# Mutating a nanobody against PcaC1

A lone tryptophan sits among lysines and acidic residues on a helical face of PcaC1, a carboxymuconolactone decarboxylase family protein from Methanobrevibacter. This protein was the target for a 122-residue nanobody. All structures and binding changes described here were predicted by computation, and none was observed experimentally.

Target sequence: MGEKVFYGKGIRRIKEEDPQLYDSIENLDKNIWNANSLDYRTQKLIAIAISATNPESSSFLKQLSKAKKELDISRDEVMDVLKVVLLTSGMMPFNKALEVVNKLYD

Starting nanobody: QVQLQESGGGSVQPGGSLTLSCAASGYIGPGYITGWFRQAPGKENEGVAAINYLGDHTTYADSVKGRFTISRDNAKDTVYLRMNSLKPEDTAIYYCASERIFAFDDLSETYWGQGTQVTVSS

Backbone model:
Amino acid sequence: MGEKVFYGKGIRRIKEEDPQLYDSIENLDKNIWNANSLDYRTQKLIAIAISATNPESSSFLKQLSKAKKELDISRDEVMDVLKVVLLTSGMMPFNKALEVVNKLYD
Amino acid sequence: QVQLQESGGGSVQPGGSLTLSCAASGYIGPGYITGWFRQAPGKENEGVAAINYLGDHTTYADSVKGRFTISRDNAKDTVYLRMNSLKPEDTAIYYCASERIFAFDDLSETYWGQGTQVTVSS
């Protein structure tokens, strides 16, 4: 039996309040991950990189945790991604992301 | 909208085998992790095994490693749990669950089946 208590859950509330908008978001999500030119693993590494550039978000931890669980993304692969973040987005997002990597993979 | 239906539960003697099936209706694809949870009387839900959509990564609870195997057949939209060397401690209601992770990173949804009883007793 799933949890039925929903507090502050954005997309879940949209599903209840505006089913058409929810269906649009759902279809967008489905179509993005079914892309053909890049494989799914590559798309997830890109998503990890983008989330790592936002130091004020829990998004990086969630994206990384899910990718590790779903695809067994290694610490070394994540470090390769973070090196690009360092070069293109600076030391601050790199340092914050590294703290998350060390906690998740240690 | 995903609906999950478990089947294959029943009663067996210790050392026996069962295979559970979880048939999905609706969309399952990349970004979904599907697995099995179990709840014994008076205990909390315990994750048993999980498999990604591609089928190339699986996880198992320590208590079932080497005895249980999770697999999937995407042509049939079905995930299987083959349970060998069953013990009385495996007695529980087994639930299939599929977690969907949206691109909007603060959200996920979990779809649950209704459960199937597995009883291991002599």

Numbering runs sequentially along each chain and follows no antibody scheme. Every mutation was in the nanobody, and each variant was made from and compared with the best design so far, called the parent sequence. The starting nanobody could not be placed reliably on the target.

## I33N + F104L

Predicted binding strength for the I33N + F104L variant was lower than for the parent sequence. CDR1 traded a hydrophobic side chain for an amide and CDR3 lost a ring. Neither design had a dependable pose, so contacts could not explain the drop.

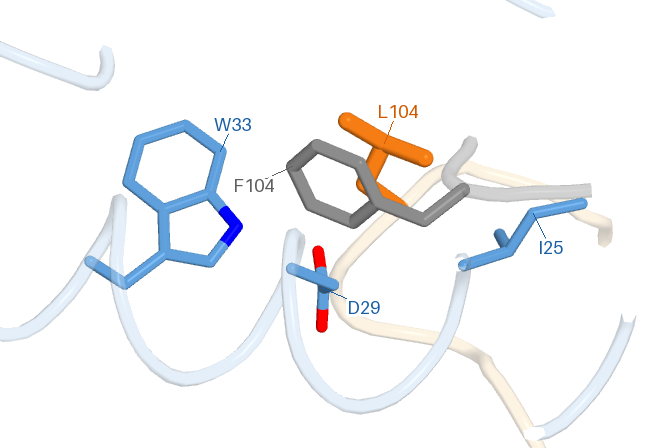
F104L near target Ile25, Asp29 and Trp33, with the old binder overlaid on the new pose (old side chain gray, new orange, target residues blue). Dashes in these pictures mark polar contacts in a single prediction; the discussion ignores those that don't recur across predictions.

## N52V + D105H

With N52V + D105H, the nanobody likely ranked below the parent sequence as a binder. CDR2 gave up an amide and CDR3 a negative charge. Placement stayed uncertain, and both mutations were dropped.

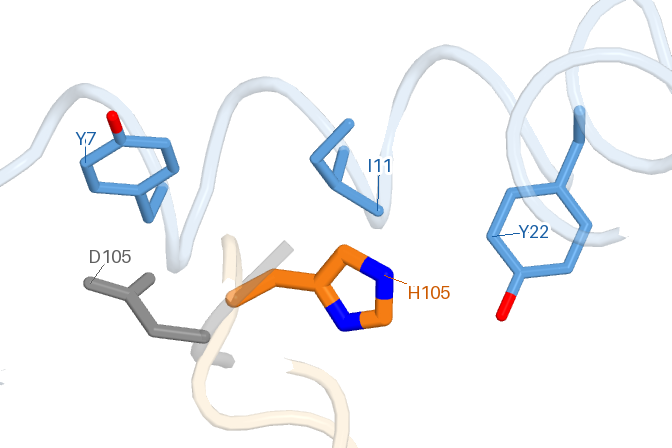
D105H near target Tyr7, Ile11 and Tyr22, with the old binder overlaid on the new pose.

## G31Y + L107T

Modelled engagement of the target by the G31Y + L107T variant waned. A ring replaced a flexible CDR1 glycine and CDR3 became more polar, but no trustworthy complex emerged to show which mattered.

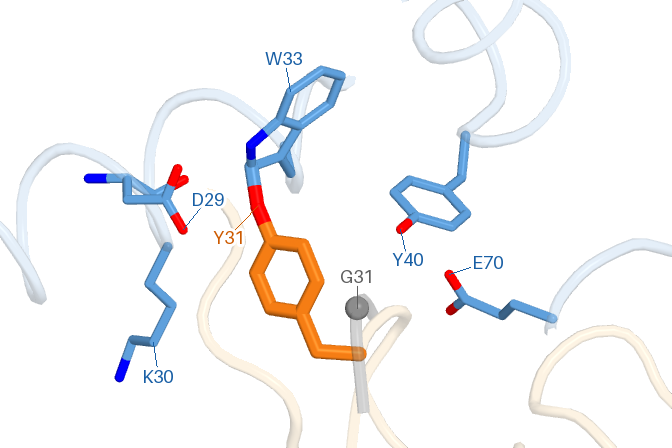
G31Y with target Lys30, Trp33, Tyr40 and Glu70.

## G31Y + D106Y

With G31Y + D106Y, the predicted association seemed to deteriorate. The tyrosine in CDR1 fared no better when paired with another in CDR3, and the pose was again unresolved.

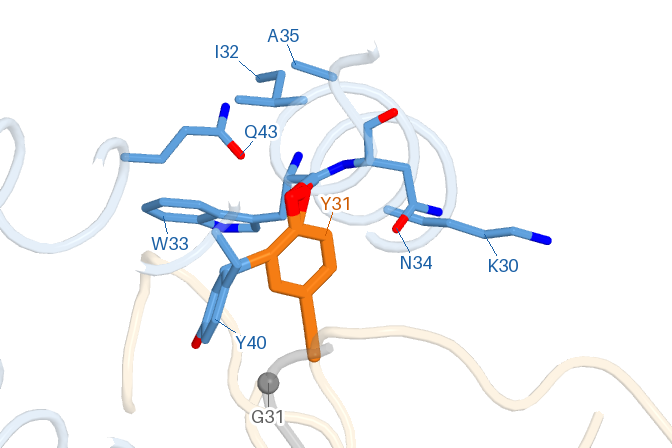
G31Y with target Trp33, Asn34 and Tyr40.

## Y32L + D105I

Computed scoring of Y32L + D105I placed it below the parent sequence. Aliphatic side chains replaced a CDR1 ring and a CDR3 carboxylate, leaving no reliable contacts to interpret.

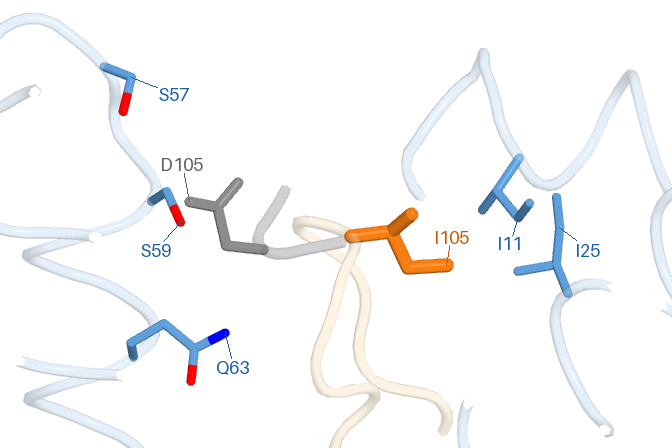
D105I with target Ile11, Ile25, Ser59 and Gln63.

## H57Y + F104L

The H57Y + F104L variant was predicted to bind worse. With a larger ring in CDR2 and a smaller side chain in CDR3, it still had no settled position. The starting nanobody remained the parent sequence.

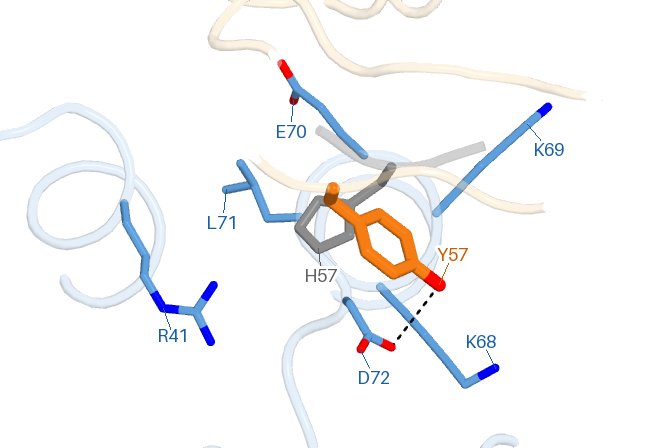
H57Y with target Lys69, Glu70, Leu71 and Asp72.

## H57V + I101L

Predicted binding strength for the H57V + I101L variant was higher than for the parent sequence. A credible pose appeared, with CDR2 Val57 against target Leu71 and Asp72, at a helix end, and CDR3 Leu101 against target Lys66 and Glu70. Aliphatic groups plausibly suited the leucine and the carbon stems of those charged residues, though neither mutation could be credited alone. Both were kept.

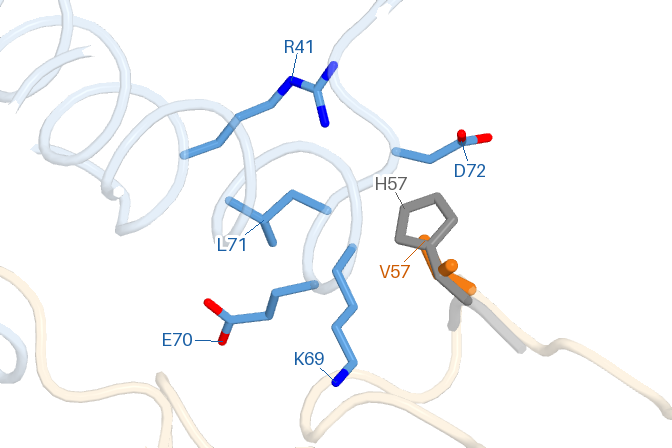
H57V with target Glu70, Leu71 and Asp72.

## L101D + F102H

With L101D + F102H, the nanobody likely ranked alongside the parent sequence as a binder. In CDR3, Asp101 stayed against target Lys66 but left Glu70. His102 exchanged the phenylalanine's backbone hydrogen bond to target Lys66 for contact with Ile11 and a hydrogen bond to Glu26.

Elsewhere, binder Arg100 lost its packing and backbone hydrogen bond with target Glu26, and binder Asp106 lost its salt bridge to target Lys62. Gains may have offset losses, and the parent sequence was retained.

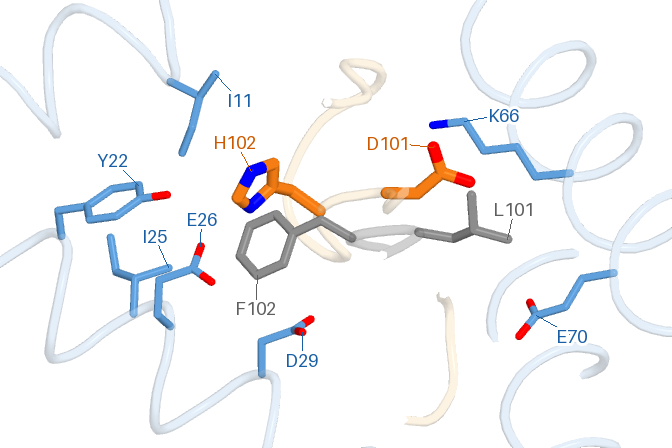
L101D + F102H with target Ile11, Glu26, Lys66 and Glu70.

## P30V + A103G

Modelled engagement by the P30V + A103G variant intensified. CDR1 Val30 kept the proline's contact with target Tyr40 and also reached Trp33. CDR3 Ala103 had rested on that tryptophan, whereas Gly103 formed backbone hydrogen bonds to target Asp29 and Gln63. Removing the methyl group may have let the loop approach these polar partners. The pair was carried forward.

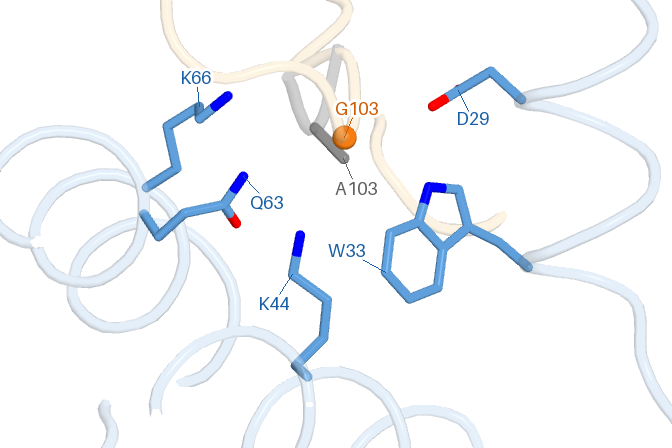
A103G with target Asp29, Trp33 and Gln63.

## R100L + D105R + D106Y

With R100L + D105R + D106Y, the predicted association deteriorated sharply, and the pose became unreliable. In the parent's CDR3, Arg100 had formed salt bridges with target Glu26 and Asp29, Asp105 had hydrogen-bonded to target Ser59 and Gln63, and Asp106 had lain against target Lys62. Removing or reversing these charges probably spoiled the electrostatic match, so the variant was discarded.

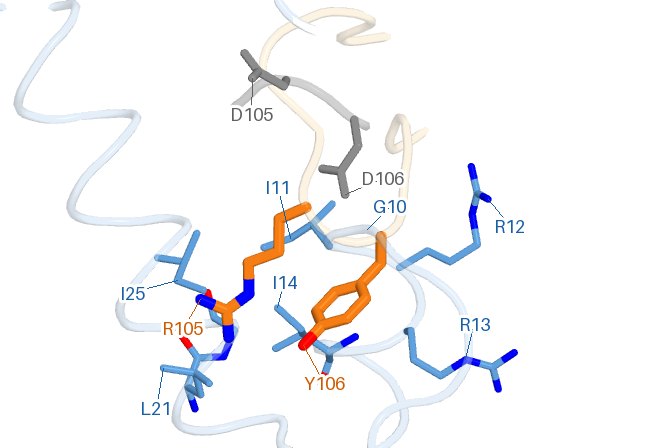
D105R + D106Y near target Ile11, Arg12 and Tyr22, with the variant overlaid on the earlier pose.

## Y27D + V57N + L107Y

Computed scoring of Y27D + V57N + L107Y placed it below the parent sequence. CDR1 Asp27 gained a salt bridge to target Lys30 but lost the tyrosine's hydrogen bond to Asn34. CDR2 Asn57 bonded to the backbone of target Lys69 and Glu70 instead of lying against Leu71 and Asp72. CDR3 Tyr107 kept target Ile11 but lost Arg12. The new polar bonds apparently did not repay what was lost.

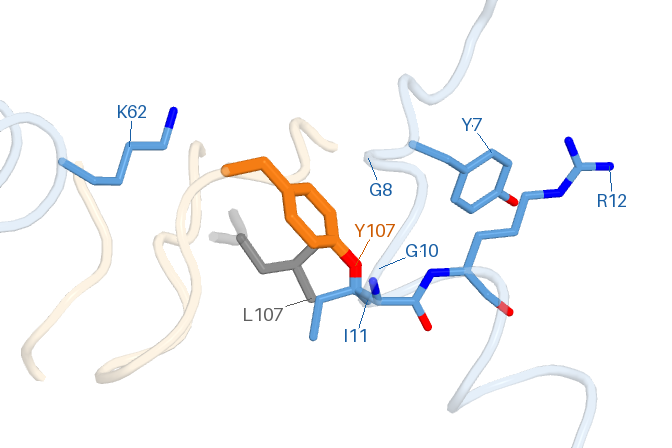
L107Y with target Tyr7, Ile11 and Arg12.

## F104K + D105E

The F104K + D105E variant was predicted to bind worse. CDR3 Phe104 had nestled against target Ile25 and Asp29, with a backbone hydrogen bond to Lys66. Lys104 only grazed target Ser59, Gln63 and Lys66. Glu105 took up a backbone bond to target Lys66 but lost the aspartate's bonds to Ser59 and Gln63. Binder Arg100 and Gly103 also lost hydrogen bonds, suggesting that the loop had shifted.

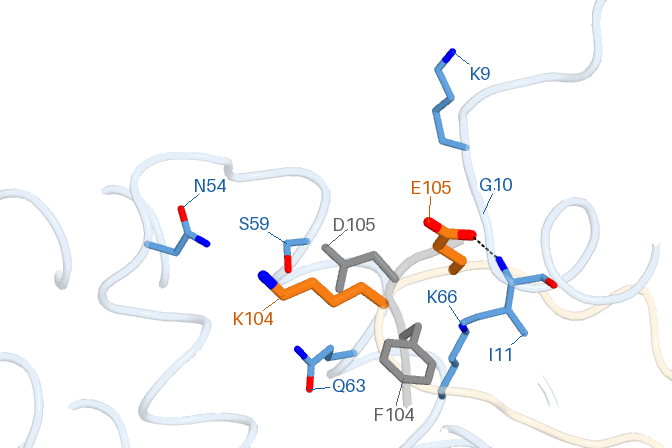
F104K + D105E near target Ser59, Gln63 and Lys66, with the old binder overlaid on the new pose.

## Y27R + F104M

Predicted binding strength for the Y27R + F104M variant was lower than for the parent sequence. CDR1 Arg27 merely brushed the like-charged target Lys30 and lost the bond to Asn34. CDR3 Met104 found no lasting contact, so hydrophobicity alone seemed insufficient there. Binder Asp105 gained contact with target Lys62, while binder Arg100 loosened from target Glu26.

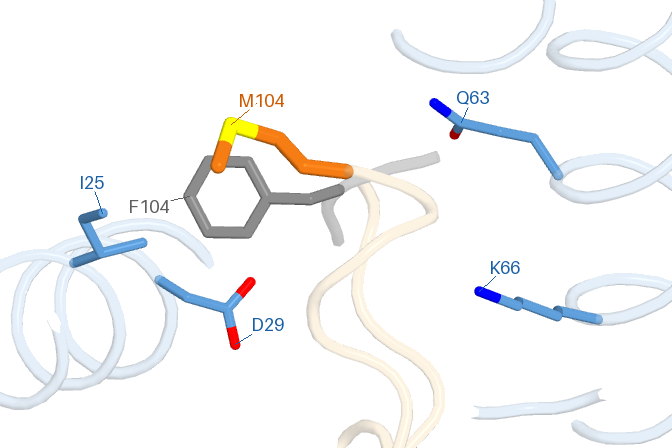
F104M with target Ile25, Asp29 and Lys66.

## F102I + E109F

With F102I + E109F, the nanobody likely ranked below the parent sequence as a binder. In CDR3, Phe102 had lain along target Tyr22, Glu26 and Asp29 and bonded through its backbone to Lys66, whereas Ile102 moved to Trp33 and Tyr40. Phe109 touched target Val5 and Tyr7, giving up the glutamate's salt bridge to Lys15 and hydrogen bond to Tyr22. Binder Arg100 and Gly103 lost bonds too, so the new hydrophobic contacts probably came at the expense of the polar network.

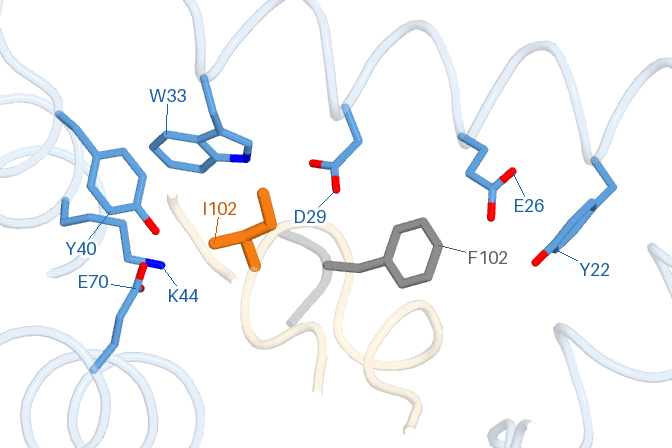
F102I with target Tyr22, Glu26, Trp33 and Tyr40.

## L101I + F104V + S108Y

Modelled engagement by the L101I + F104V + S108Y variant waned. Within CDR3, Ile101 preserved contact with target Lys66, and Tyr108 reached target Tyr7, Gly8 and Lys66 where serine had made no persistent contact. Binder Trp112 also met target Lys4. Val104, however, only skimmed target Asp29, losing Ile25 and the bond to Lys66. The missing ring was a plausible cause, though it was not tested alone.

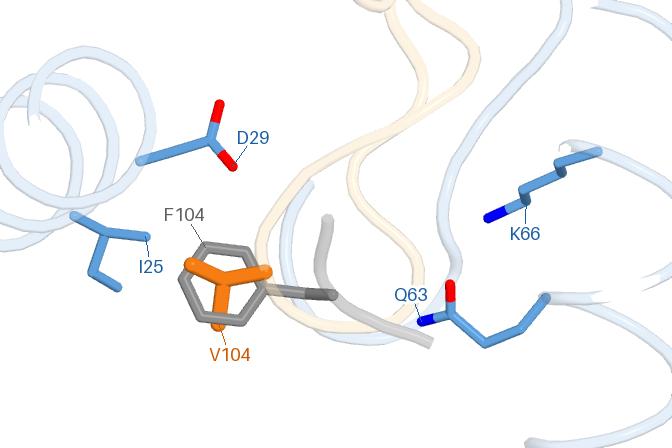
F104V with target Ile25, Asp29 and Lys66.

## N52K

With N52K, the predicted association deteriorated severely, and the nanobody could no longer be positioned reliably. CDR2 Asn52 had hydrogen-bonded to the backbone of target Glu70. This single mutation suggested that a short, neutral amide fitted there, whereas a long cation near target Lys69 did not.

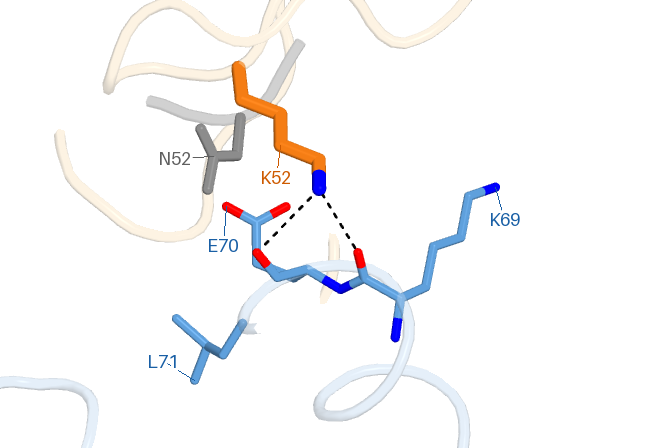
N52K with target Lys69, Glu70 and Leu71.

## Y27T + D106R

Computed scoring of Y27T + D106R placed it far below the parent sequence, with no dependable pose. In CDR1, threonine was probably too short to reproduce the tyrosine's contacts with target Lys30 and Asn34. In CDR3, arginine put a positive charge where aspartate had adjoined target Lys62. Either change could have been responsible.

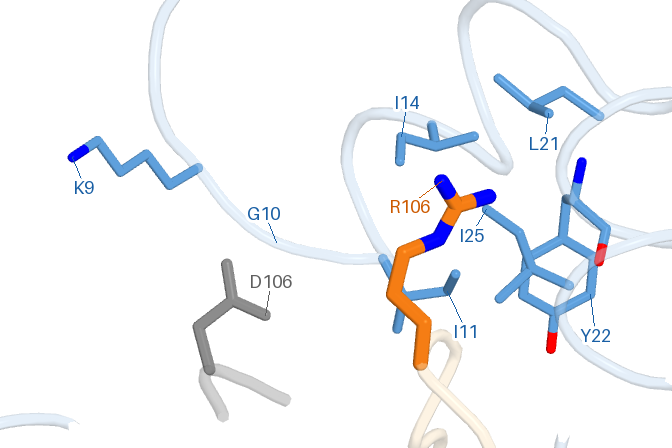
D106R near target Ile11, Ile14 and Tyr22, with the variant overlaid on the earlier pose.

## Y32F

The Y32F variant was predicted to bind better. This CDR1 residue only grazed target Glu70, with or without its hydroxyl, so direct contacts did not explain the gain. Further away, binder Asp105 met target Lys62 and binder Tyr111 hydrogen-bonded to target Tyr22, while binder Phe102 left that tyrosine. The effect may have been indirect. The variant became the parent sequence.

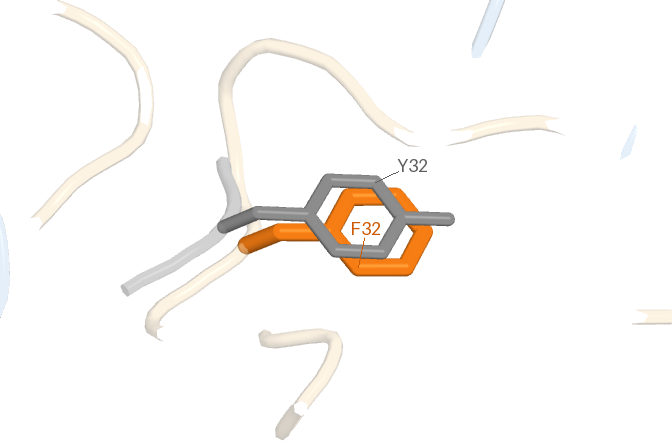
Y32F, with no target residue close enough to be drawn.

## V30P + S108T + T110I

Predicted binding strength for the V30P + S108T + T110I variant was higher than for the parent sequence. The restored CDR1 proline kept target Tyr40 but released Trp33. In CDR3, Thr108 lost the serine's faint contact with target Gly8 and Ile11, and position 110 still had no stable target partner.

Binder Leu107 gained target Tyr22, while binder Tyr111 lost its bond to that residue and binder Arg100 lost packing against target Glu26. These contacts did not clearly account for the improvement, which may have reflected loop shape. All three mutations were kept.

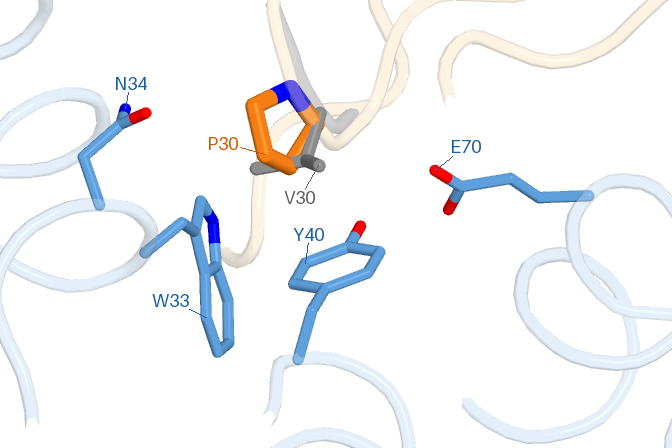
V30P with target Trp33, Asn34 and Tyr40.

## The resulting design and its interface

The last variant was the best overall. It was predicted to bind far better than the start, with a confidently modelled interface, and carried Y32F + H57V + I101L + A103G + S108T + T110I.

Final nanobody: QVQLQESGGGSVQPGGSLTLSCAASGYIGPGFITGWFRQAPGKENEGVAAINYLGDVTTYADSVKGRFTISRDNAKDTVYLRMNSLKPEDTAIYYCASERLFGFDDLTEIYWGQGTQVTVSS

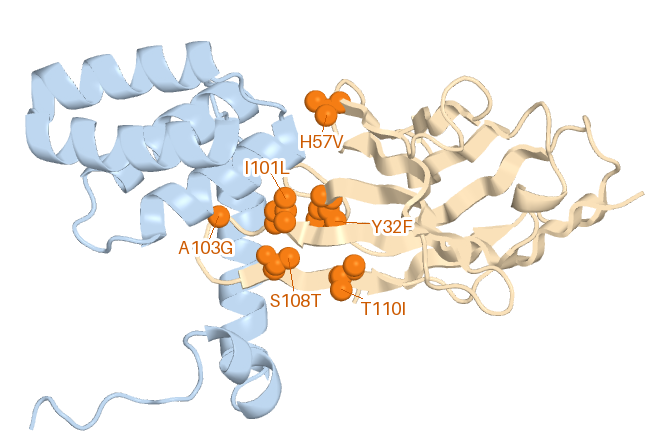
The whole final complex, with the target pale blue, the nanobody pale orange and side chains that differ from the start as orange spheres.

The predictions favored a CDR3 whose charges complemented the target. Binder Arg100 paired with target Glu26 and Asp29, while binder Glu99, Asp106 and Glu109 paired with target Lys69, Lys62 and Lys15, respectively. The short carboxylate of binder Asp105 bonded to target Ser59 and Gln63.

Between these charges, the models favored glycine at 103 for backbone hydrogen bonding, phenylalanine at 104 against target Ile11 and Ile25, and leucine at 107 against target Ile11 and Tyr22. Binder Leu101 and Phe102 both engaged target Lys66, although an aspartate and histidine pair was tolerated in their place.

In CDR1, the preferred design had Tyr27 at target Lys30 and Asn34, Pro30 at Tyr40, the Gly31 backbone bonded to Tyr40 and Glu70, and Ile33 against Lys69 and Glu70. Phenylalanine was preferred to tyrosine at 32. In CDR2, the predictions favored the small amide of Asn52 at the target Glu70 backbone and a compact hydrophobic Val57 against target Leu71 and Asp72.

The clearest change to avoid was lysine at 52. The predictions also disfavored variants that removed the rings at 27 or 104, or stripped or reversed the charges at 100, 105, 106 or 109, though that evidence came from combined mutations. Added contacts did not help when they accompanied the loss of this existing network.